# Designing a minibinder against a DUF1801 domain-containing protein

The target is a DUF1801 domain-containing protein from Actinomycetes.

Target sequence: MDEAVRRYRDEIAGPHQPLFDRLHRLILTTCPDAEVALSYGMPTYRVGTRRLNVGAWKHGLSLYVSPNRDGGFSTRHPELAAGKGTIKLSTDAAAGISDKEFQDLIRAALCN

Starting binder sequence: PKRLELAGIIIEKIGEKEIRLTIEDPESIEHEQELKQAVNVVKSFMKENGISASKKEIRKVLEELLQ

Predicted complex (target, then binder):
């Protein structure tokens, strides 16, 4: 893991760190060509011209992804959507989301 | 880059020392930690484009736009 990203992860509130680790693992296993670096103050995953940003917030993590590139995730989970292009994952809500569903989102955002 | 859409904001370079900042999705900036993140996004974009501004100045502008 990139050192700046690891430092960001270690500064996330302790209860939310496992969610970051889960998402990090799922992103890199779903899209092995993805590279992670700190961009604009947050972990940013890139494949070619595509990006997926992960930021911390009060109750968990946010995923920043264009609505037309989230594989229908925000349509299936409107309670997690904020505006256009933000998915707010409380740690409790994320526990109810399967790895497969996160992988589908990641693939749509980065691989397709 | 002359334009960035991220975390509910749009930032465009419109001149050598000039940017345009728009709140596209105020719902993406509802909590203090999200506001701090938006400040970091704006500051990073400005730095990449050779424009200096403090986090306090950027935050004040964002707060005015969010009202």
């Amino acid at each position: 893991m990139d050192e700046a990203v690891r430092r960001y992860r270690d500064e996330i509130a302790g209860p939310h760190q496992p969610l970051f680790d889960r998402l990090h693992r799922l992103i890199l296993t779903t899209c092995p060509d993805a590279e992670v670096a700190l961009s604009y103050g947050m972990p940013t995953y890139r494949v070619g011209t595509r990006r997926l940003n992960v930021g911390a917030w009060k109750h968990g993590l946010s995923l920043y992804v264009s609505p037309n590139r989230d594989g229908g995730f925000s349509t299936r989970h409107p309670e997690l959507a904020a505006g256009k292009g933000t998915i707010k994952l409380s740690t409790d809500a994320a526990a109810g989301i399967s790895d497969k569903e996160f992988q589908d989102l990641i693939r749509a955002a980065l691989c397709n | 880059p002359k334009r960035l859409e991220l975390a509910g904001i749009i930032i465009e370079k419109i001149g050598e020392k000039e940017i345009r900042l728009t709140i596209e999705d105020p719902e993406s900036i509802e909590h203090e930690q999200e506001l701090k993140q938006a400040v970091n996004v704006v500051k990073s974009f400005m730095k990449e484009n050779g424009i200096s501004a403090s986090k306090k100045e950027i935050r004040k502008v964002l707060e005015e736009l969010l009202q």

All structures and binding outcomes described here are computational predictions, not experimental measurements.

## 1. V41I

Swapping V41 for isoleucine in the binder's first helix is favored by the calculation over the starting design. Valine rests against target Y40, while isoleucine, longer by one carbon, also reaches target M42. The gain probably comes from covering more of this nonpolar surface with a side chain of similar shape. This candidate becomes the baseline.

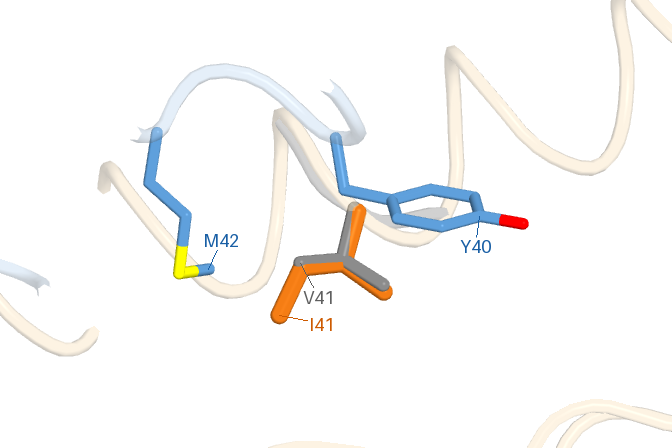
Binder V41I beside target Y40 and M42, with the old side chain in gray, the new one in orange and target residues in blue. Dashes in these pictures mark polar contacts in a single prediction; some don't hold up in repeat predictions, and the text doesn't count them.

## 2. L6F and S28E

Together, L6F in the binder's first strand and S28E in a loop score far below the baseline. Phenylalanine keeps leucine's contacts with target Y40, N53 and Y64 and adds M42. Glutamate retains serine's hydrogen bond to target T86 and lies against A82 and T86.

Elsewhere, backbone-mediated hydrogen bonds disappear between binder E5, D25 and E27 and target R51, K84 and K88, respectively. The added bulk may push the chains out of alignment, though neither swap can be blamed alone. Both are dropped.

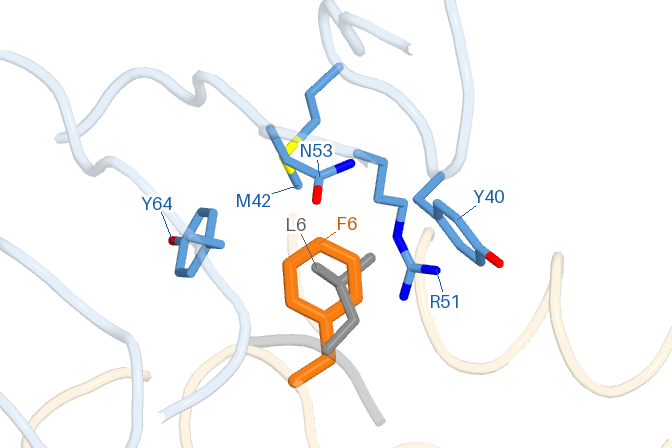
Binder L6F with target Y40, M42, R51, N53 and Y64.

## 3. I51M

The loop swap I51M is inferior by the score, so isoleucine stays. Neither side chain has a lasting contact with the target, although binder H31 loses touch with target K58. A flexible methionine might support the binder's fold differently from a branched isoleucine, but the contacts offer no clear explanation.

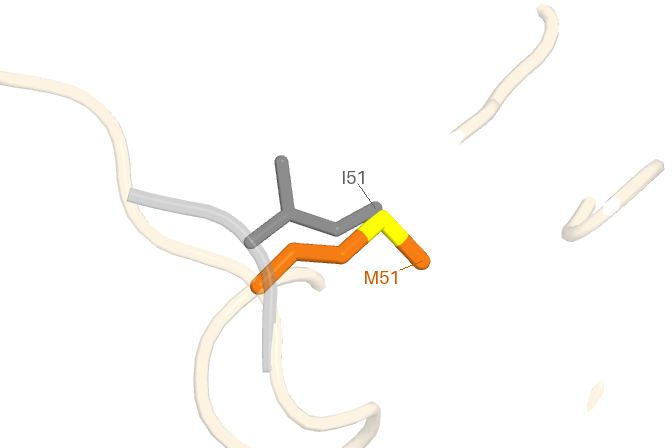
Binder I51M, with no target residue near enough to show.

## 4. H31D

H31D, in a binder loop, is predicted to stabilize the complex. Like histidine, aspartate sits against target W57 and K58, and it also forms a hydrogen bond to the K58 backbone. A short carboxylate is a good acceptor for a backbone NH, and its charge suits a neighboring lysine, which may account for the gain. D31 joins I41 in the baseline.

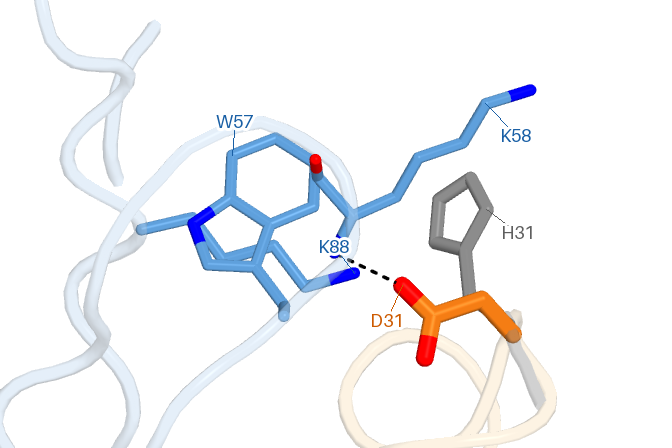
Binder H31D with target W57, K58 and K88.

## 5. A7D and N40Q

The candidate combining the loop swap A7D with N40Q in the first helix is strongly disfavored by the calculation. Aspartate still meets target Y64, as alanine does. Glutamine settles against target G41, where asparagine only grazes Y40 and G41.

Binder Q33 gains contact with target A56, but binder D31 loses target W57 and binder Q37 no longer lies against Y64. A charge pressed against the tyrosine ring is a plausible cost, though its effect is not separated from that of N40Q. Neither swap is kept.

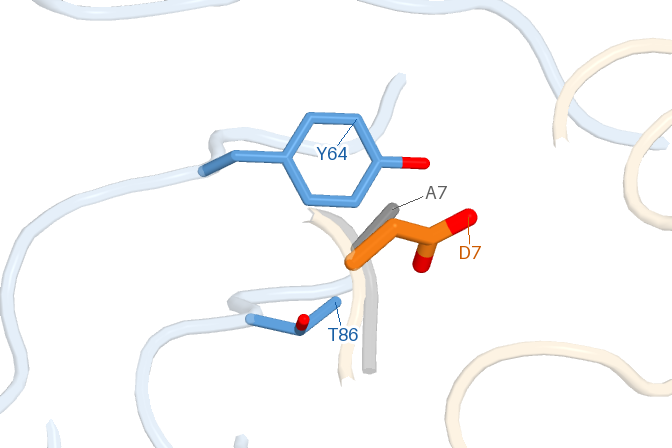
Binder A7D with target Y64 and T86.

## 6. Q37W

Q37W in the first helix scores far below the baseline and is set aside. Glutamine contacts target M42 and Y64 and hydrogen-bonds to the latter. Tryptophan spreads further, onto target G55, A56 and S62, but gives up that bond.

Although binder N40 gains a hydrogen bond to the target Y40 backbone, binder L4 parts from Y40, binder L6 from target N53, and binder D31 loses its bond to target K58. The large ring appears to gain surface at the expense of the surrounding fit.

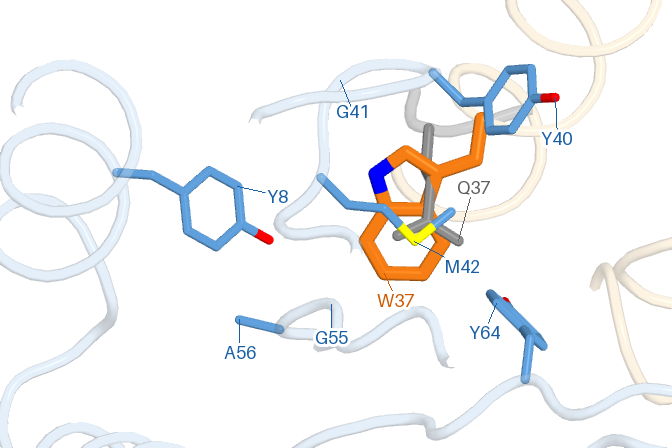
Binder Q37W with target Y8, Y40, G41, M42, G55, A56 and Y64.

## 7. L6Y

In the first strand, L6Y is predicted to destabilize the complex greatly. Leucine nestles among target Y40, M42, N53 and Y64, whereas tyrosine keeps only Y64, to which it hydrogen-bonds.

Its neighbors rearrange too: binder L4 loses target Y40, binder E5 trades target R51 for K84, and binder A7 trades target Y64 for T86. This suggests that the strand shifts because a large aromatic group cannot fit in leucine's place. The baseline keeps L6.

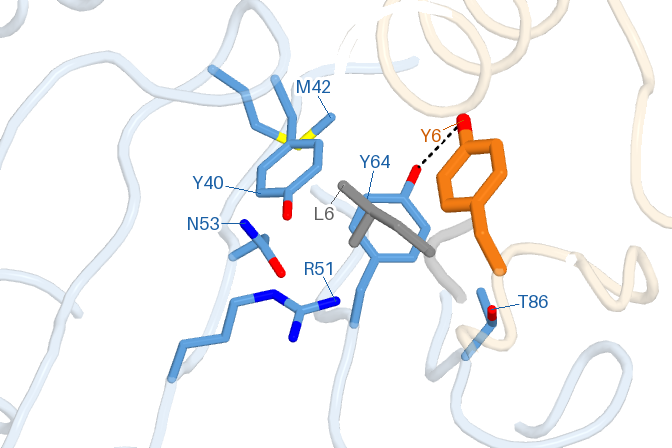
Binder L6Y with target Y40, M42, R51, N53, Y64 and T86.

## 8. D31G and Q37M

Pairing the loop swap D31G with the helix swap Q37M gives a candidate that is far inferior by the score. Glycine loses aspartate's hold on target W57 and K58. Methionine still touches target M42 but neither contacts Y64 nor hydrogen-bonds to it. The salt bridge from binder E30 to target K88 also goes.

Each swap removes a polar anchor, and glycine may loosen the loop, so either could contribute. Both are discarded.

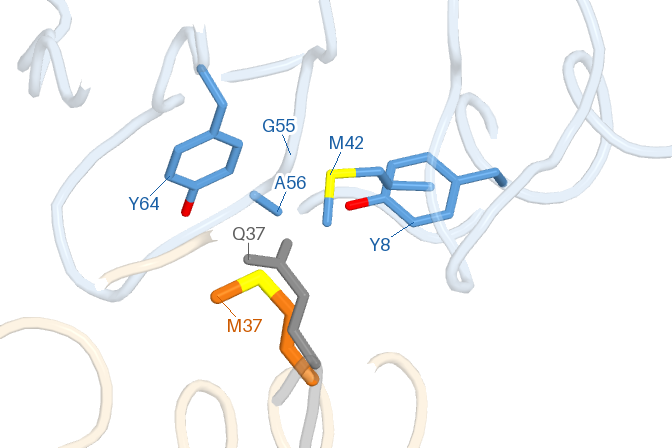
Binder Q37M with target Y8, M42, G55, A56 and Y64.

## 9. G8Y

The loop swap G8Y is strongly disfavored by the calculation, and glycine stays. Binder G8 only brushes target T86. With tyrosine, the binder cannot be placed reliably on the target, so there are no new contacts to interpret. The loop may need glycine's small size or unusual backbone angles, but this is conjecture.

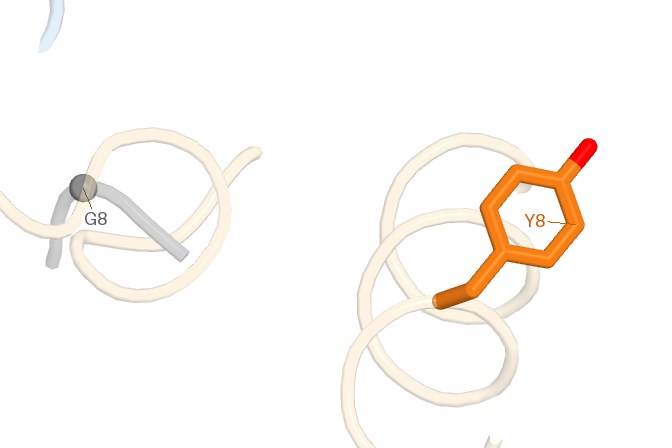
Binder G8Y, with the variant superimposed on the earlier design's pose and no target residue near enough to show.

## 10. E30Q

The loop swap E30Q scores about level with the baseline. Glutamate's salt bridge to target K88 becomes a hydrogen bond from glutamine. A neutral polar partner seems to be enough here, perhaps because binder E34 also pairs with that lysine. With no clear gain, E30 is retained.

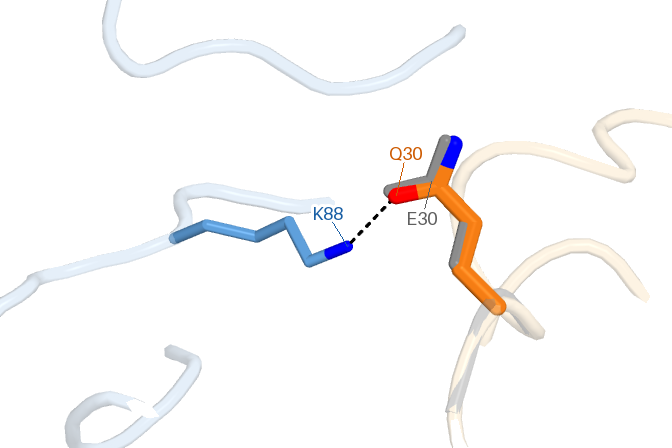
Binder E30Q with target K88.

## 11. A7I

A7I, in the loop after the first strand, scores far below the baseline. Isoleucine touches target Y64 just as alanine does, but binder Q37 no longer rests against that tyrosine. The same loss accompanies A7D in candidate 5, which suggests that there is little room here for a larger side chain, charged or nonpolar. Alanine remains.

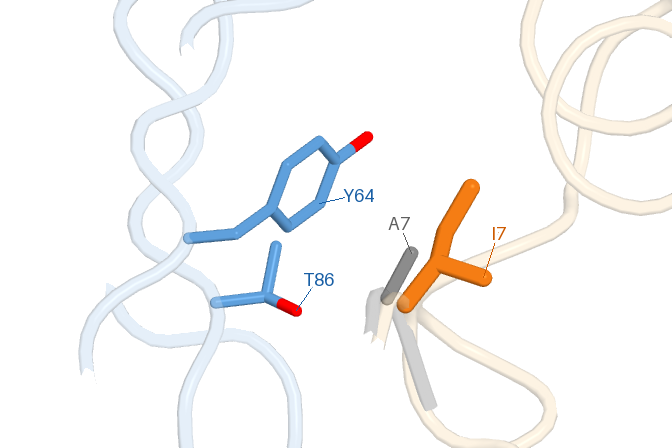
Binder A7I with target Y64 and T86.

## 12. E27I

The loop swap E27I is disfavored by the calculation and is not adopted. Glutamate lies against target A82 while its backbone hydrogen-bonds to target K88, but isoleucine makes no persistent contact.

Nearby, binder S28 loses its hydrogen bond to target T86 and binder E30 its salt bridge to K88. Since even a backbone interaction disappears, the branched, nonpolar residue probably changes how the whole loop sits.

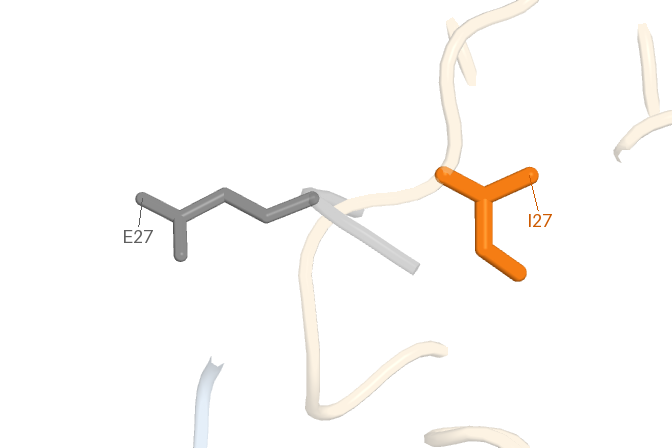
Binder E27I, with the old binder superimposed on the new pose and no target residue near enough to show.

## 13. E18T and S28A

With E18T in the third strand and S28A in a loop, the candidate is superior by the score. Binder position 18 has no stable target contact before or after. Alanine stays against target T86 without serine's hydrogen bond, and binder I41 loses contact with target Y40.

The serine hydroxyl thus seems dispensable, perhaps because its bond scarcely repays the cost of shedding water. The contacts do not explain the gain, however, and neither swap is tested alone. Both enter the baseline.

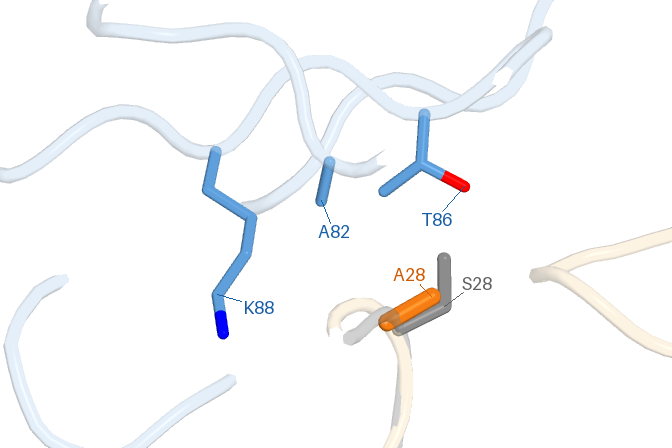
Binder S28A with target A82, T86 and K88.

## 14. E27F and E30A

The loop swaps E27F and E30A are together predicted to destabilize the complex substantially. Phenylalanine preserves the backbone hydrogen bond to target K88 but loses glutamate's contacts with target A82 and G83, including a bond to the G83 backbone. Alanine cannot form the salt bridge and hardly reaches K88.

Binder E5 also loses its bond to target R51, and binder D25 moves its bond from target K84 to G83. Removing both carboxylates likely leaves the loop poorly matched to this lysine-bearing surface, though their shares are unknown. The baseline is unchanged.

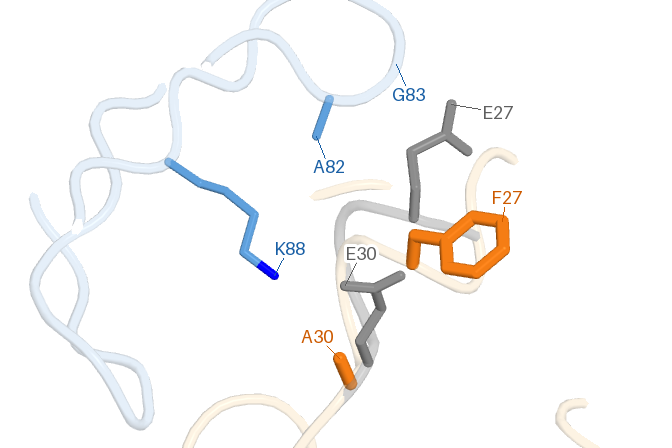
Binder E27F and E30A with target A82, G83 and K88.

## 15. E5A and E30K

Combining E5A in the first strand with the loop swap E30K is far inferior by the score. Binder position 5 loses its backbone hydrogen bond to target R51 and only skims it. Lysine at position 30 forfeits the salt bridge to target K88 and finds no steady partner.

Binder D25, E27 and A28 also lose interactions with target K84, A82 and T86, respectively. Repulsion between the lysines could unseat the loop, but E5A may contribute as well. Neither swap is carried forward.

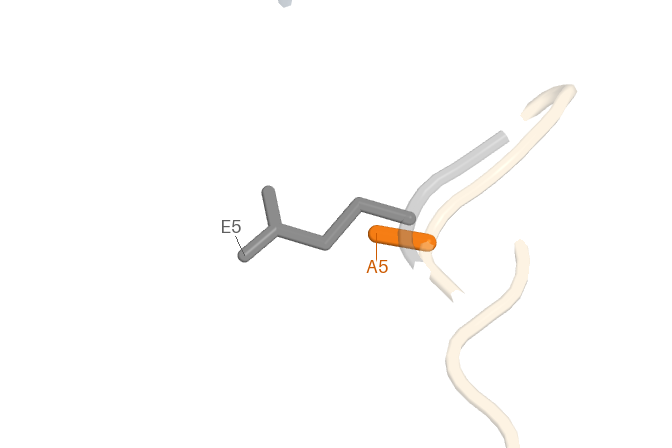
Binder E5A, with no target residue within drawing range.

## 16. Q33R

Q33R in the first helix leaves the score essentially unchanged. Glutamine leans on target W57 and arginine on the adjacent A56, while binder I41 regains target Y40. The exchange appears roughly even, suggesting some tolerance at this position. The baseline keeps Q33.

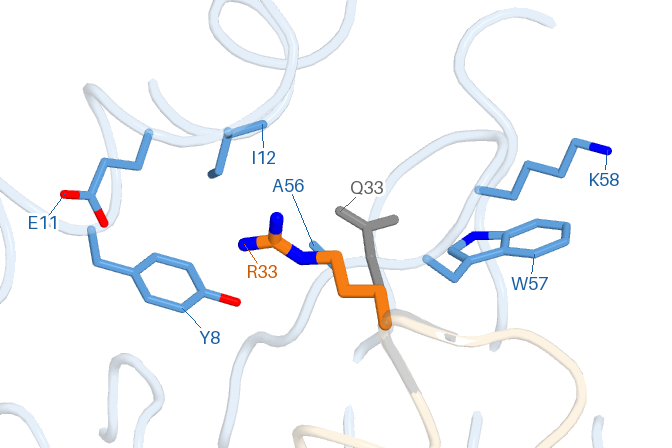
Binder Q33R with target Y8, E11, I12, A56, W57 and K58.

## 17. D25S

The loop swap D25S is neither clearly favored nor disfavored by the calculation. Aspartate contacts target G83 and hydrogen-bonds to the K84 backbone, whereas serine makes only glancing contact with target A82, G83 and K84. The aspartate's interactions apparently add little net benefit, possibly because water competes for them. D25 stays.

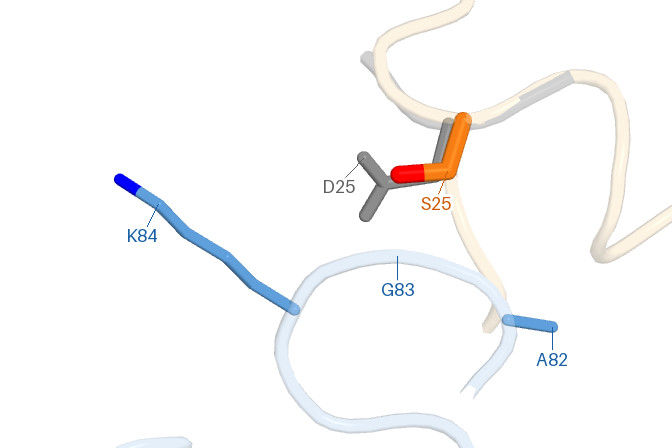
Binder D25S with target A82, G83 and K84.

## The resulting design

The best design overall is candidate 13, which carries V41I, H31D, E18T and S28A. It scores far above the starting design, and its interface is predicted with confidence.

Final binder sequence: PKRLELAGIIIEKIGEKTIRLTIEDPEAIEDEQELKQAVNIVKSFMKENGISASKKEIRKVLEELLQ

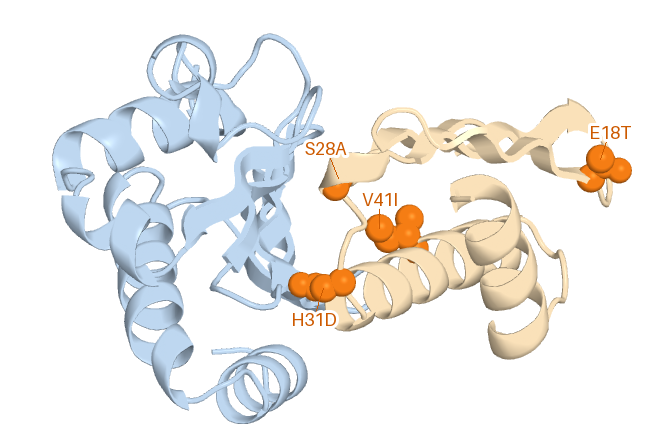
The whole final complex, with the target in pale blue, the binder in pale orange and the side chains changed by E18T, S28A, H31D and V41I as orange spheres.

## What this target wants from a binder

Against target Y40, M42 and Y64, the predictions favor closely fitting side chains of modest size. On the binder, that means leucine at 6, alanine at 7, isoleucine at 41 to reach M42, and glutamine at 37 to hydrogen-bond with Y64. Binder L4 and S44 cover Y40.

Around this patch, they favor polar and acidic partners: binder D31 at the backbone of target K58, binder E27 along target A82 and G83, and binder E30 and E34 at target K88, although E34 is never varied. Glutamine serves about as well at binder position 30, as do serine at 25 and arginine at 33. Alanine at 28 is favored in combination with E18T.

The predictions argue against aromatic residues at binder positions 6, 8 and 37, larger side chains at 7, nonpolar replacements at 27 and methionine at 51. Glycine at 31 and alanine or lysine at 30 are also suspect, though seen only in paired swaps. Extra local contact tends not to pay in these models when it costs established hydrogen bonds and packing elsewhere.